# Editing a minibinder against D-beta-hydroxybutyrate dehydrogenase

The target was D-beta-hydroxybutyrate dehydrogenase from Gammaproteobacteria.

Target sequence: MQQVMLVGPAMMTQAVLPKMWEQNFGRIINIGSIHAMVASKYKSAYVAAKHGLIGFSKTIALETGDANITINTVCPAYVKTPLVEQQIAAQAKEHGLSEQQVIDTIMLAPMPKKAFIGLDEIHHTVTFLMADAARNITAQAIVIDGGWTAQ

Starting binder sequence: MSEEEEEERELEREIARSLVKFLVKELVREKDSGRTVLIQVGEHEVYEIDLEIEKDENGEVTSVDIDLKRL

Computed backbone of the complex, before any changes:
């Protein structure tokens, strides 16, 4: 079980590489998390998996250096989705706080920019990484975190 | 599966579906032939997008074909 979960993303990457080599084009884009860079209490397996994705990406980038193939990871902080909005309401009720207080003092507390990451920020970052002009951006973690990981 | 793990899986699905929908629209606009993109959101939302564009002898696009495969 654990071994399959750790190698699953690696197996999918290896499965597409022959086609990318044949075409001399590939863009492998992982959506990770700031937990590829930093950690939180009680999330060791998650944090280890996200950090491991960065290491895996570096190896693939070296192996594909002879082709127009890149592998990068987009690392957002908290993304604004309906699910996150439900979590805010539940935490406000649990802690006896307003929803804004949950946002400012709990969920986004580590962020200098007190703002959720939008899906559009992820979309356009991926588009940037797909471009021909991004052909030498590889093995990178592109962080979208409002400054959280600056410290 | 814990409640926290199920919430993370649902977030990954929401990100993946919105991203793939957006990229399909973007790839139609770009019209570059022979492009393969692998999108991985967490361990379970993995998508291969293949774009094939055909052009006539004058360089005008005659068809655009997008294959989307969930791996």
């Amino acid at each position: 079980m654990q071994q399959v979960m750790l190698v699953g993303p690696a197996m999918m990457t290896q499965a597409v590489l022959p086609k990318m080599w044949e075409q001399n084009f590939g863009r492998i884009i992982n959506i990770g998390s700031i937990h590829a860079m930093v950690a939180s209490k009680y999330k060791s397996a998650y944090v280890a998996a996200k950090h491991g994705l960065i290491g895996f990406s570096k190896t693939i980038a070296l192996e594909t250096g002879d082709a127009n193939i890149t592998i990068n990871t987009v690392c957002p902080a908290y993304v604004k989705t309906p699910l996150v909005e439900q979590q805010i309401a539940a935490q406000a009720k649990e802690h006896g706080l307003s929803e804004q207080q949950v946002i400012d003092t709990i969920m986004l507390a580590p962020m200098p920019k007190k703002a959720f990451i939008g899906l559009d920020e992820i979309h356009h970052t991926v588009t940037f990484l797909m471009a021909d002009a991004a052909r030498n951006i590889t093995a990178q973690a592109i962080v979208i975190d409002g400054g959280w990981t600056a410290q | 599966m814990s409640e926290e793990e199920e919430e993370e899986r649902e977030l990954e699905r929401e990100i993946a579906r919105s991203l793939v929908k957006f990229l399909v629209k973007e790839l139609v606009r770009e019209k570059d032939s022979g492009r393969t993109v692998l999108i991985q959101v967490g361990e379970h939302e993995v998508y291969e997008i293949d774009l094939e564009i055909e052009k006539d002898e004058n360089g005008e696009v005659t068809s655009v074909d997008i294959d989307l495969k969930r791996l």

All structures and outcomes described here were computed, and none was measured in an experiment.

## The helix and the paired strand

The first trial combined E8K, L23F and Q40M. In the binder's helix, Glu8 hydrogen-bonded to target Tyr46, and Leu23 lay against target Val126 and Met130. In its first strand, Gln40 hydrogen-bonded to target Thr13 and Asn30. The thing to know about these edits is that they weakened the predicted interaction, so the parent sequence, the best design so far, stayed unchanged. Met40 kept the backbone pairing with the target's strand but lost the side-chain hydrogen bonds, Phe23 lost Val126, and Lys8 only grazed Tyr46. Any of these losses may have contributed.

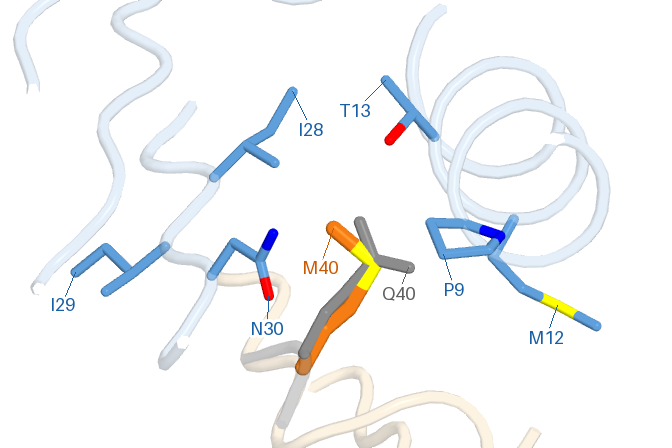
Q40M is shown near target Pro9, Thr13 and Asn30, with the old side chain gray, the new one orange and target residues blue. Throughout, dashed lines are the polar contacts of just the one model drawn; the description keeps to bonds found in a majority of the models.

The next trial, F22V, replaced a helix residue that rested on target His123 and His124. Once the binder acquired this edit, the complex was predicted to be more stable. Val22 touched only His123, suggesting that a compact side chain fitted here more comfortably than an aromatic ring. F22V entered the parent sequence.

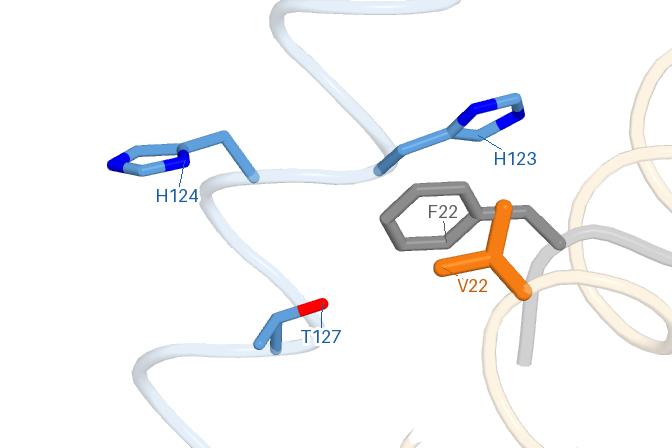
F22V is shown beside target His123, His124 and Thr127.

S18G, R35W and V41T came together. Binder Ser18 hydrogen-bonded to target His123, Arg35 lay on target Phe25, and Val41 met target Ile31. The consequence was far worse predicted binding. Trp35 added contact with target Met130 and Thr41 kept Ile31, but Gly18 lost the hydrogen bond, and binder Leu19 and Leu23 each lost some packing. Glycine may have loosened the helix, and threonine may have been too polar beside Ile31.

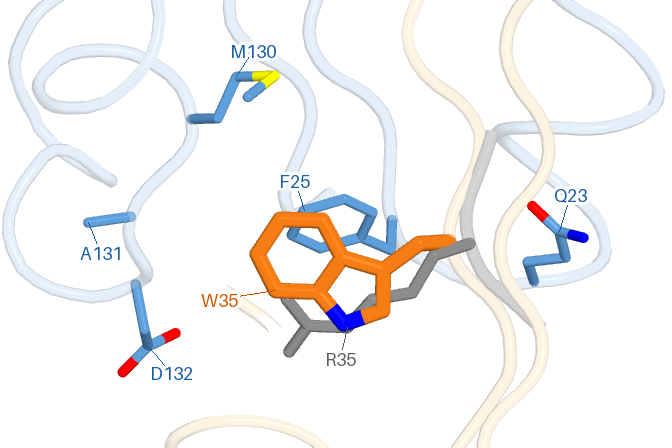
R35W is shown near target Phe25, Met130 and Asp132.

## The loops and the helix's outer edge

G34A altered a binder loop glycine that scarcely reached target Gln23 and Phe25. The thing to know is that it left the modelled interaction about the same, and it was not kept. Ala34 settled against Gln23, which also gained a backbone hydrogen bond with binder Thr36, but these additions apparently counted for little.

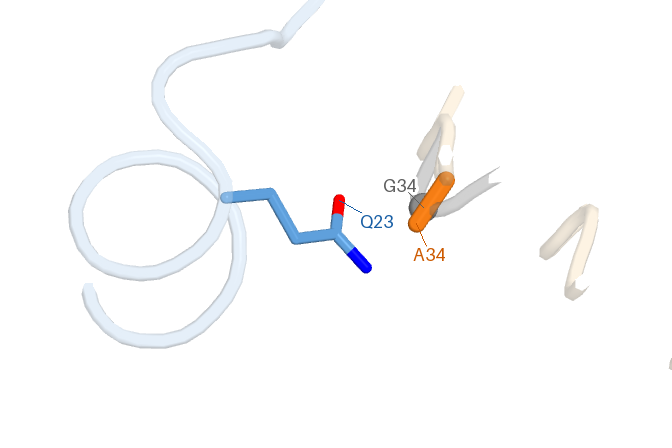
G34A is shown next to target Gln23.

E10S replaced binder Glu10, which had no lasting contact with the target. With this edit, the complex was expected to be about as stable as before, and the parent sequence stood. Ser10 found no partner either, which probably explained the indifference.

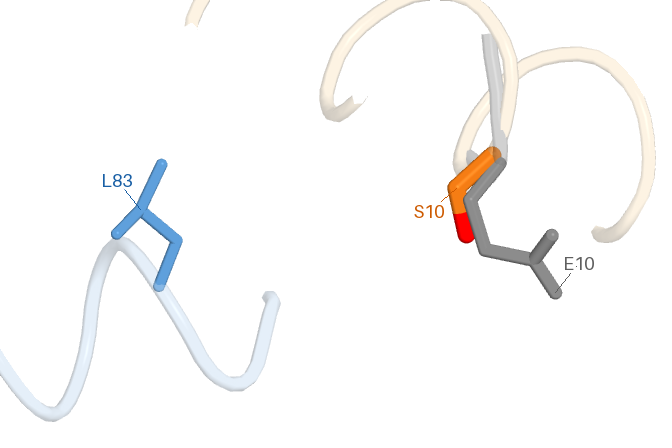
E10S is shown with target Leu83.

Another trial joined E7L, G34A and E43V. Binder Glu7 hydrogen-bonded to target Gln87, Gly34 skirted target Gln23 and Phe25, and Glu43 lay against target Val4 and Met5. Here predicted binding worsened. Leu7 traded the hydrogen bond for contact with target Leu83, Val43 kept the same neighbours, and Ala34 hardly engaged. Since G34A alone had been neutral, the glutamate replacements were the likelier cause.

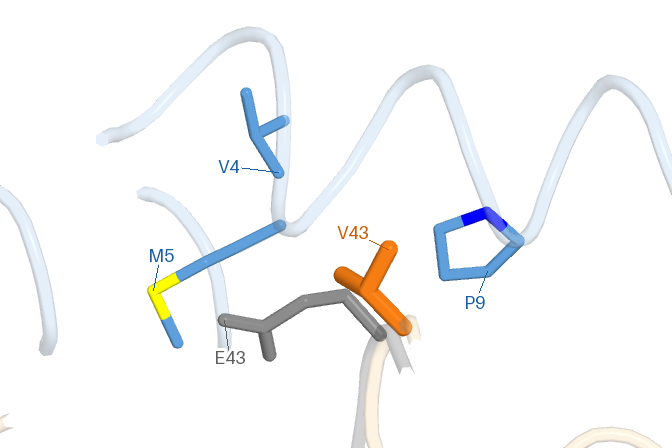
E43V is shown near target Val4, Met5 and Pro9.

## The strands and the helix's contact face

E10P, E14Q and L38R followed. Binder Glu10 had no stable partner, Glu14 brushed target Thr81 and Pro82, and Leu38 nestled among target Thr13, Val16 and Ile28. What mattered about this set was that it weakened the computed interaction. Pro10 and Gln14 made little or no contact. Arg38 hydrogen-bonded to Thr13 but left Val16, while binder Gln40 lost its side-chain hydrogen bonds. A long, charged residue probably suited this largely nonpolar site poorly, and proline may also have strained the helix.

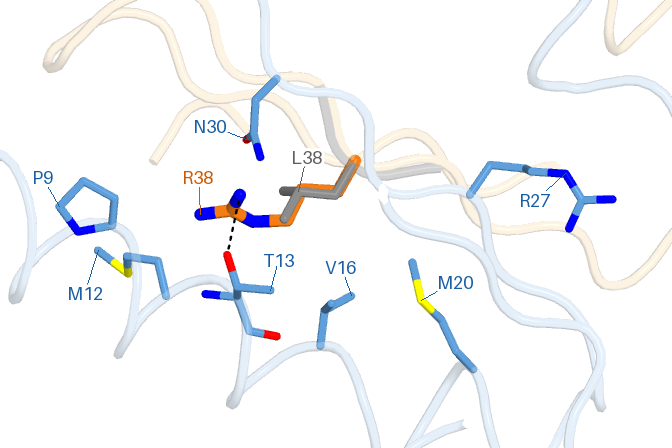
L38R is shown among target Met12, Thr13, Val16 and Asn30.

The next trial made L23I, Q40N and D50S. Binder Leu23 touched target Val126 and Met130, the Gln40 side chain hydrogen-bonded to target Thr13, Asn30 and the Pro9 backbone, and Asp50 formed a salt bridge with target Lys19. With these edits, the modelled complex became more stable, and all three joined the parent sequence.

Ile23 kept the same partners, Ser50 hydrogen-bonded to Lys19, and binder Glu26 gained contact with Met130. Asn40 retained the backbone pairing and the bond to Asn30. Methionine had lost that bond, so an amide facing Asn30 may have mattered more than one reaching Thr13, although no edit here was tested alone.

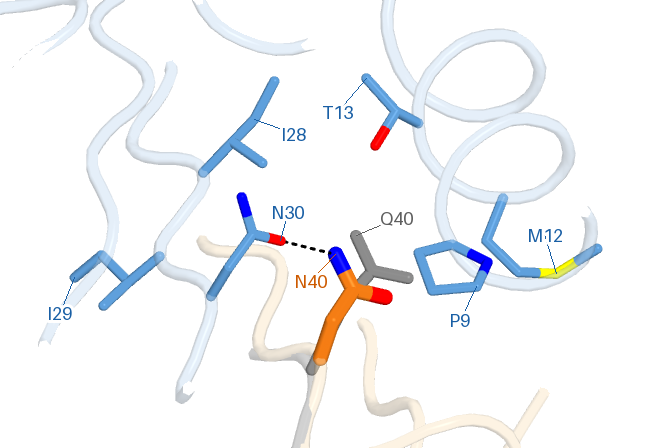
Q40N is shown near target Pro9, Thr13 and Asn30.

E7Q, E26Y and I39Q were then combined. In the new parent sequence, Glu7 hydrogen-bonded to target Thr81 and the Leu83 backbone, Glu26 rested on target Thr127 and Met130, and Ile39 grazed target Ile29. The consequence for predicted binding was a steep decline. Gln7 still touched Leu83 but lost its hydrogen bonds, while Tyr26 and Gln39 kept similar contacts. These changes did not clearly explain so large a drop, though a polar residue at 39 may have unsettled the binder's own packing.

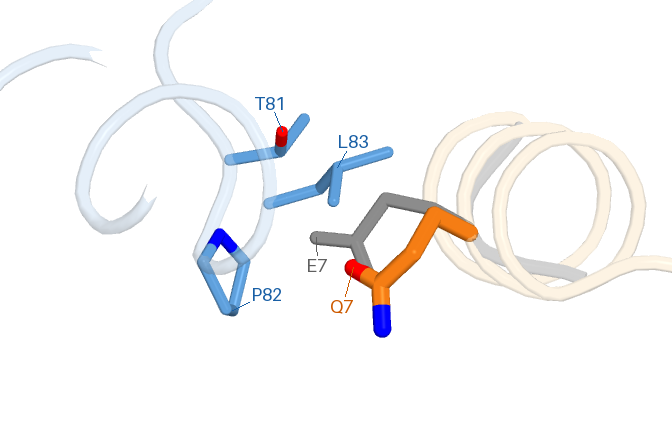
E7Q is shown beside target Thr81, Pro82 and Leu83.

E5I, L19K and E48V came next. Binder Glu5 hardly reached target Met1, Leu19 sat among target Ile31, Ile122, His123 and Val126, and Glu48 touched target Val16 and paired with target Lys19. The thing to know is that the predicted interaction weakened greatly. The binder could not be placed reliably on the target, so its new contacts were unknown. The likeliest cause was Lys19 of the binder, because burying a charge among hydrophobic residues is costly.

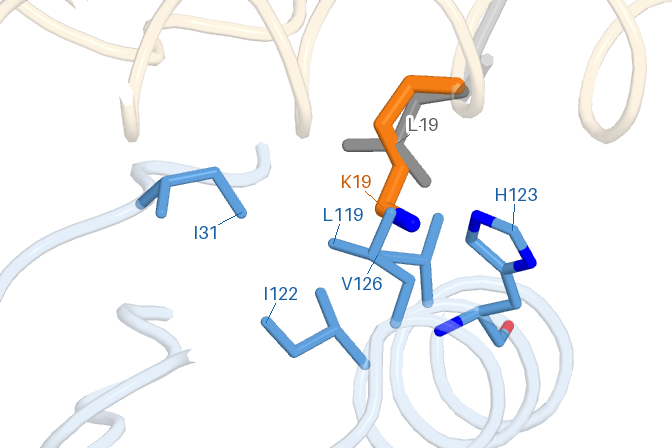
L19K is shown among target Ile31, Ile122, His123 and Val126.

## The rim of the interface

E8M replaced the binder glutamate that hydrogen-bonded to target Tyr46. With methionine there, the complex was predicted to be about equally stable, and the edit was dropped. Met8 only brushed Tyr46, and binder Glu7 lost its bond to target Thr81. Neither bond seemed essential, perhaps because water could satisfy the same polar groups.

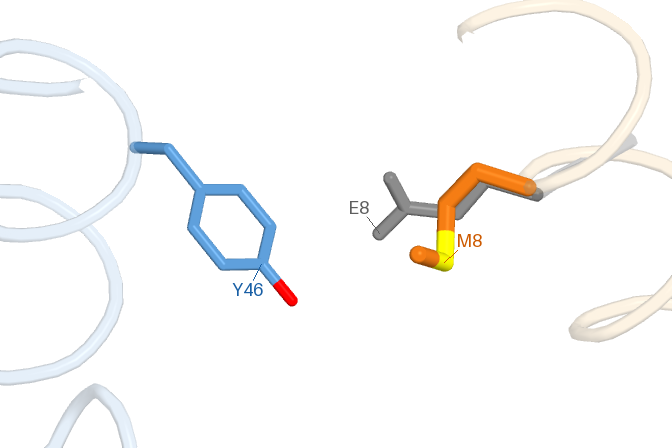
E8M is shown next to target Tyr46.

E3W, L27W and L71Y introduced aromatic rings. Binder Glu3 skimmed target Leu83 and Gln86, Leu27 lay on target Met130, and Leu71 met target Met12. Computed binding worsened sharply. Trp3 found no lasting partner, Trp27 and Tyr71 kept the leucines' neighbours, and binder Glu26 lost Met130 as binder Val37 gained it. Crowding around Met130 was one possible reason, but the contacts did not settle the matter.

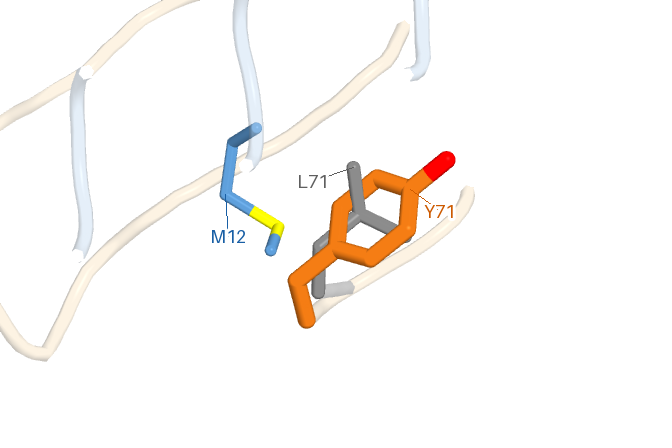
L71Y is shown beside target Met12.

Another trial brought together E14I, G34H and T36Y. Binder Glu14 touched target Leu119, and Gly34 lay at the fringe of target Gln23 and Phe25. Binder Thr36 rested on target Met20 and hydrogen-bonded to Gln23. The point to note is that the modelled interaction became much weaker. Ile14 added target Thr81, His34 met Gln23, and Tyr36 spread across target Lys19, Met20 and Gln23. Yet the hydrogen bond to Gln23 vanished, as did binder Ser50's bond to Lys19. The larger side chains may have gained contact at the expense of a close polar fit.

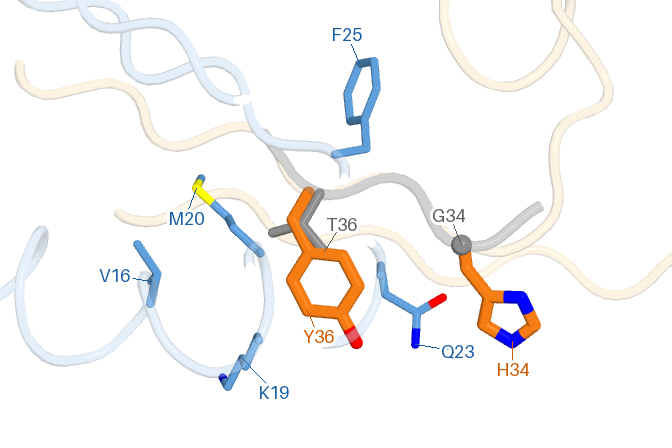
T36Y and G34H are shown near target Lys19, Met20, Gln23 and Phe25.

E5R reversed the charge of binder Glu5, which scarcely met target Met1. After this edit, the complex was expected to be roughly as stable as before, and the parent sequence was retained. Arg5 only grazed target Tyr46, so the position was probably too peripheral for its charge to matter.

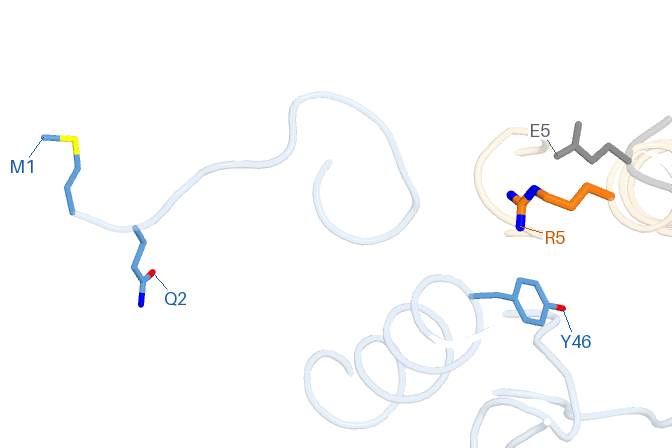
E5R is shown with target Met1, Gln2 and Tyr46.

E3D shortened binder Glu3, which lay just within reach of target Leu83 and Gln86. Predicted binding held, and the edit was not adopted. Aspartate made no persistent contact, suggesting that this end of the helix contributed little.

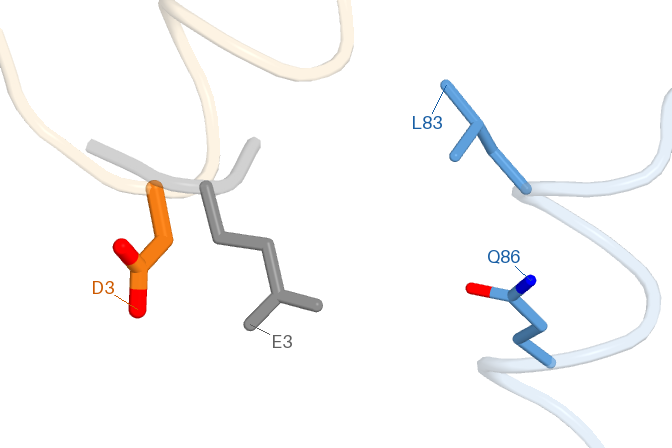
E3D is shown with target Leu83 and Gln86.

## The contacts with the target's helices

G34A, I39L and V46S were tried together. Binder Gly34 had only glancing contact with target Gln23 and Phe25, as did Ile39 with target Ile29, while Val46 leaned on target Met12. The thing to know about this combination is that it strengthened the predicted interaction, and all three edits were carried forward.

Leu39 now reached target Ile31, Ala34 met Gln23, and Ser46 stayed against Met12. Binder Thr36 gained a backbone hydrogen bond with Gln23, and binder Glu52 a salt bridge with target Lys19. G34A alone had changed little, so better hydrophobic fit at 39 was a plausible contributor, though its effect was not isolated.

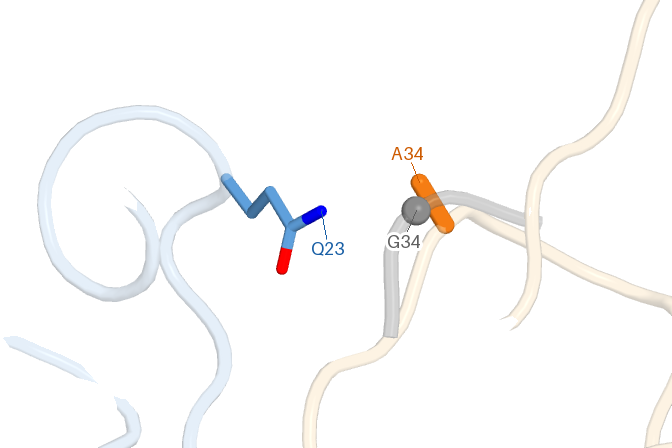
G34A is shown beside target Gln23.

E48F replaced binder Glu48, which touched target Val16 and formed a salt bridge with target Lys19. With phenylalanine in place, the modelled complex was about as stable as before, and the parent sequence stood. The ring lay against both residues, and binder Ser50 switched its hydrogen bond from Lys19 to target Gln23. The added packing may have offset the lost charge pair, or that pair may have been worth little.

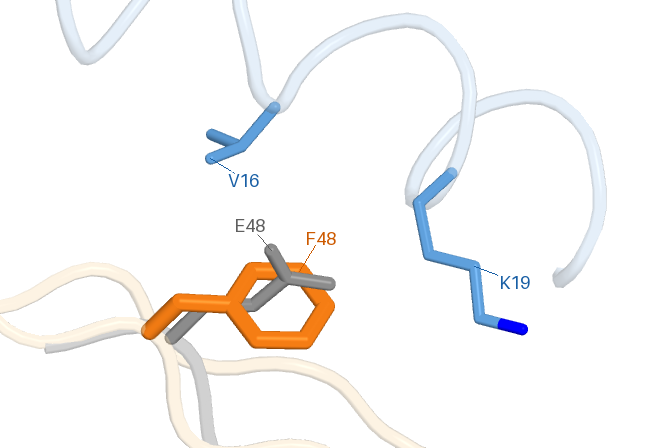
E48F is shown near target Val16 and Lys19.

V22T put a hydroxyl on the binder residue resting against target His123. Computed binding held steady, and valine was retained. Thr22 kept the contact and added a hydrogen bond to His123. Taken with F22V, this suggested that size mattered more than polarity here.

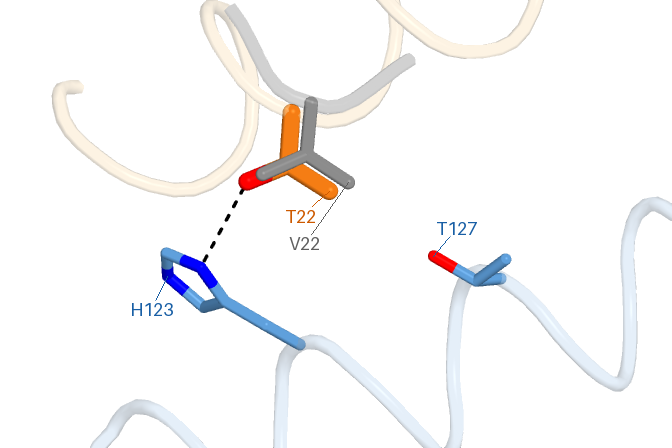
V22T is shown beside target His123 and Thr127.

E48Q removed the charge from binder Glu48, the partner of target Val16 and Lys19. The thing to know is that it left the predicted interaction essentially alone, and it was not kept. Gln48 held on to Val16 without the salt bridge, which therefore seemed dispensable, perhaps because binder Ser50 and Glu52 also engaged Lys19.

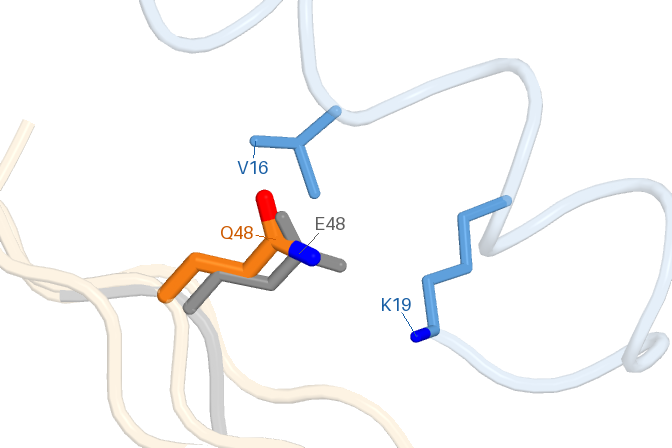
E48Q is shown near target Val16 and Lys19.

## The whole interface

The best design carried F22V, L23I, G34A, I39L, Q40N, V46S and D50S. It was predicted to bind far better than the starting design, with a confidently modelled interface.

Final binder sequence: MSEEEEEERELEREIARSLVKVIVKELVREKDSARTVLLNVGEHESYEISLEIEKDENGEVTSVDIDLKRL

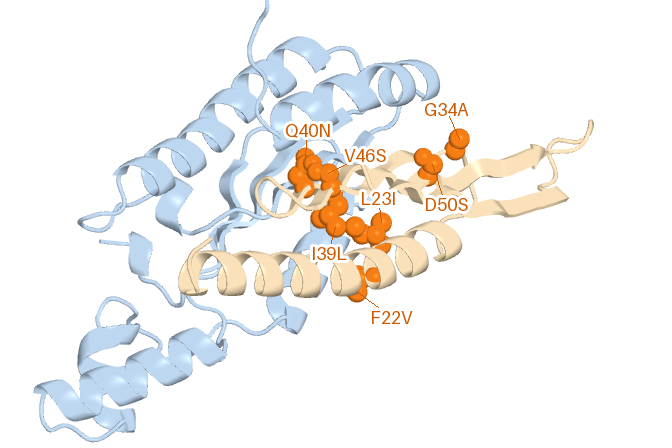
The final complex is shown with the target pale blue, the binder pale orange and the side chains that differ from the start as orange spheres.

The predictions favored a binder whose backbone, at positions 36, 38, 40 and 42, paired with target Arg27, Ile29 and Ile31. Along that strand they favored a small hydrogen-bonding residue at 36, leucines at 38 and 39, and an amide at 40 facing target Asn30. On the helix, they favored aliphatic side chains at 15, 19, 23 and 27 to cover target Ile31, Ile122, Val126 and Met130, with serine at 18 and a compact valine or threonine at 22 beside target His123.

Binder positions 3, 5, 8, 10 and 48 tolerated the single edits tried. The combinations that the predictions disfavored included positive charges at 19 or 38, glycine or proline in the helix, polar residues at 39 or 41, and bulky rings around target Met130 and Gln23. Each of these came with other edits, so they are best avoided as likely liabilities, without being individually proven.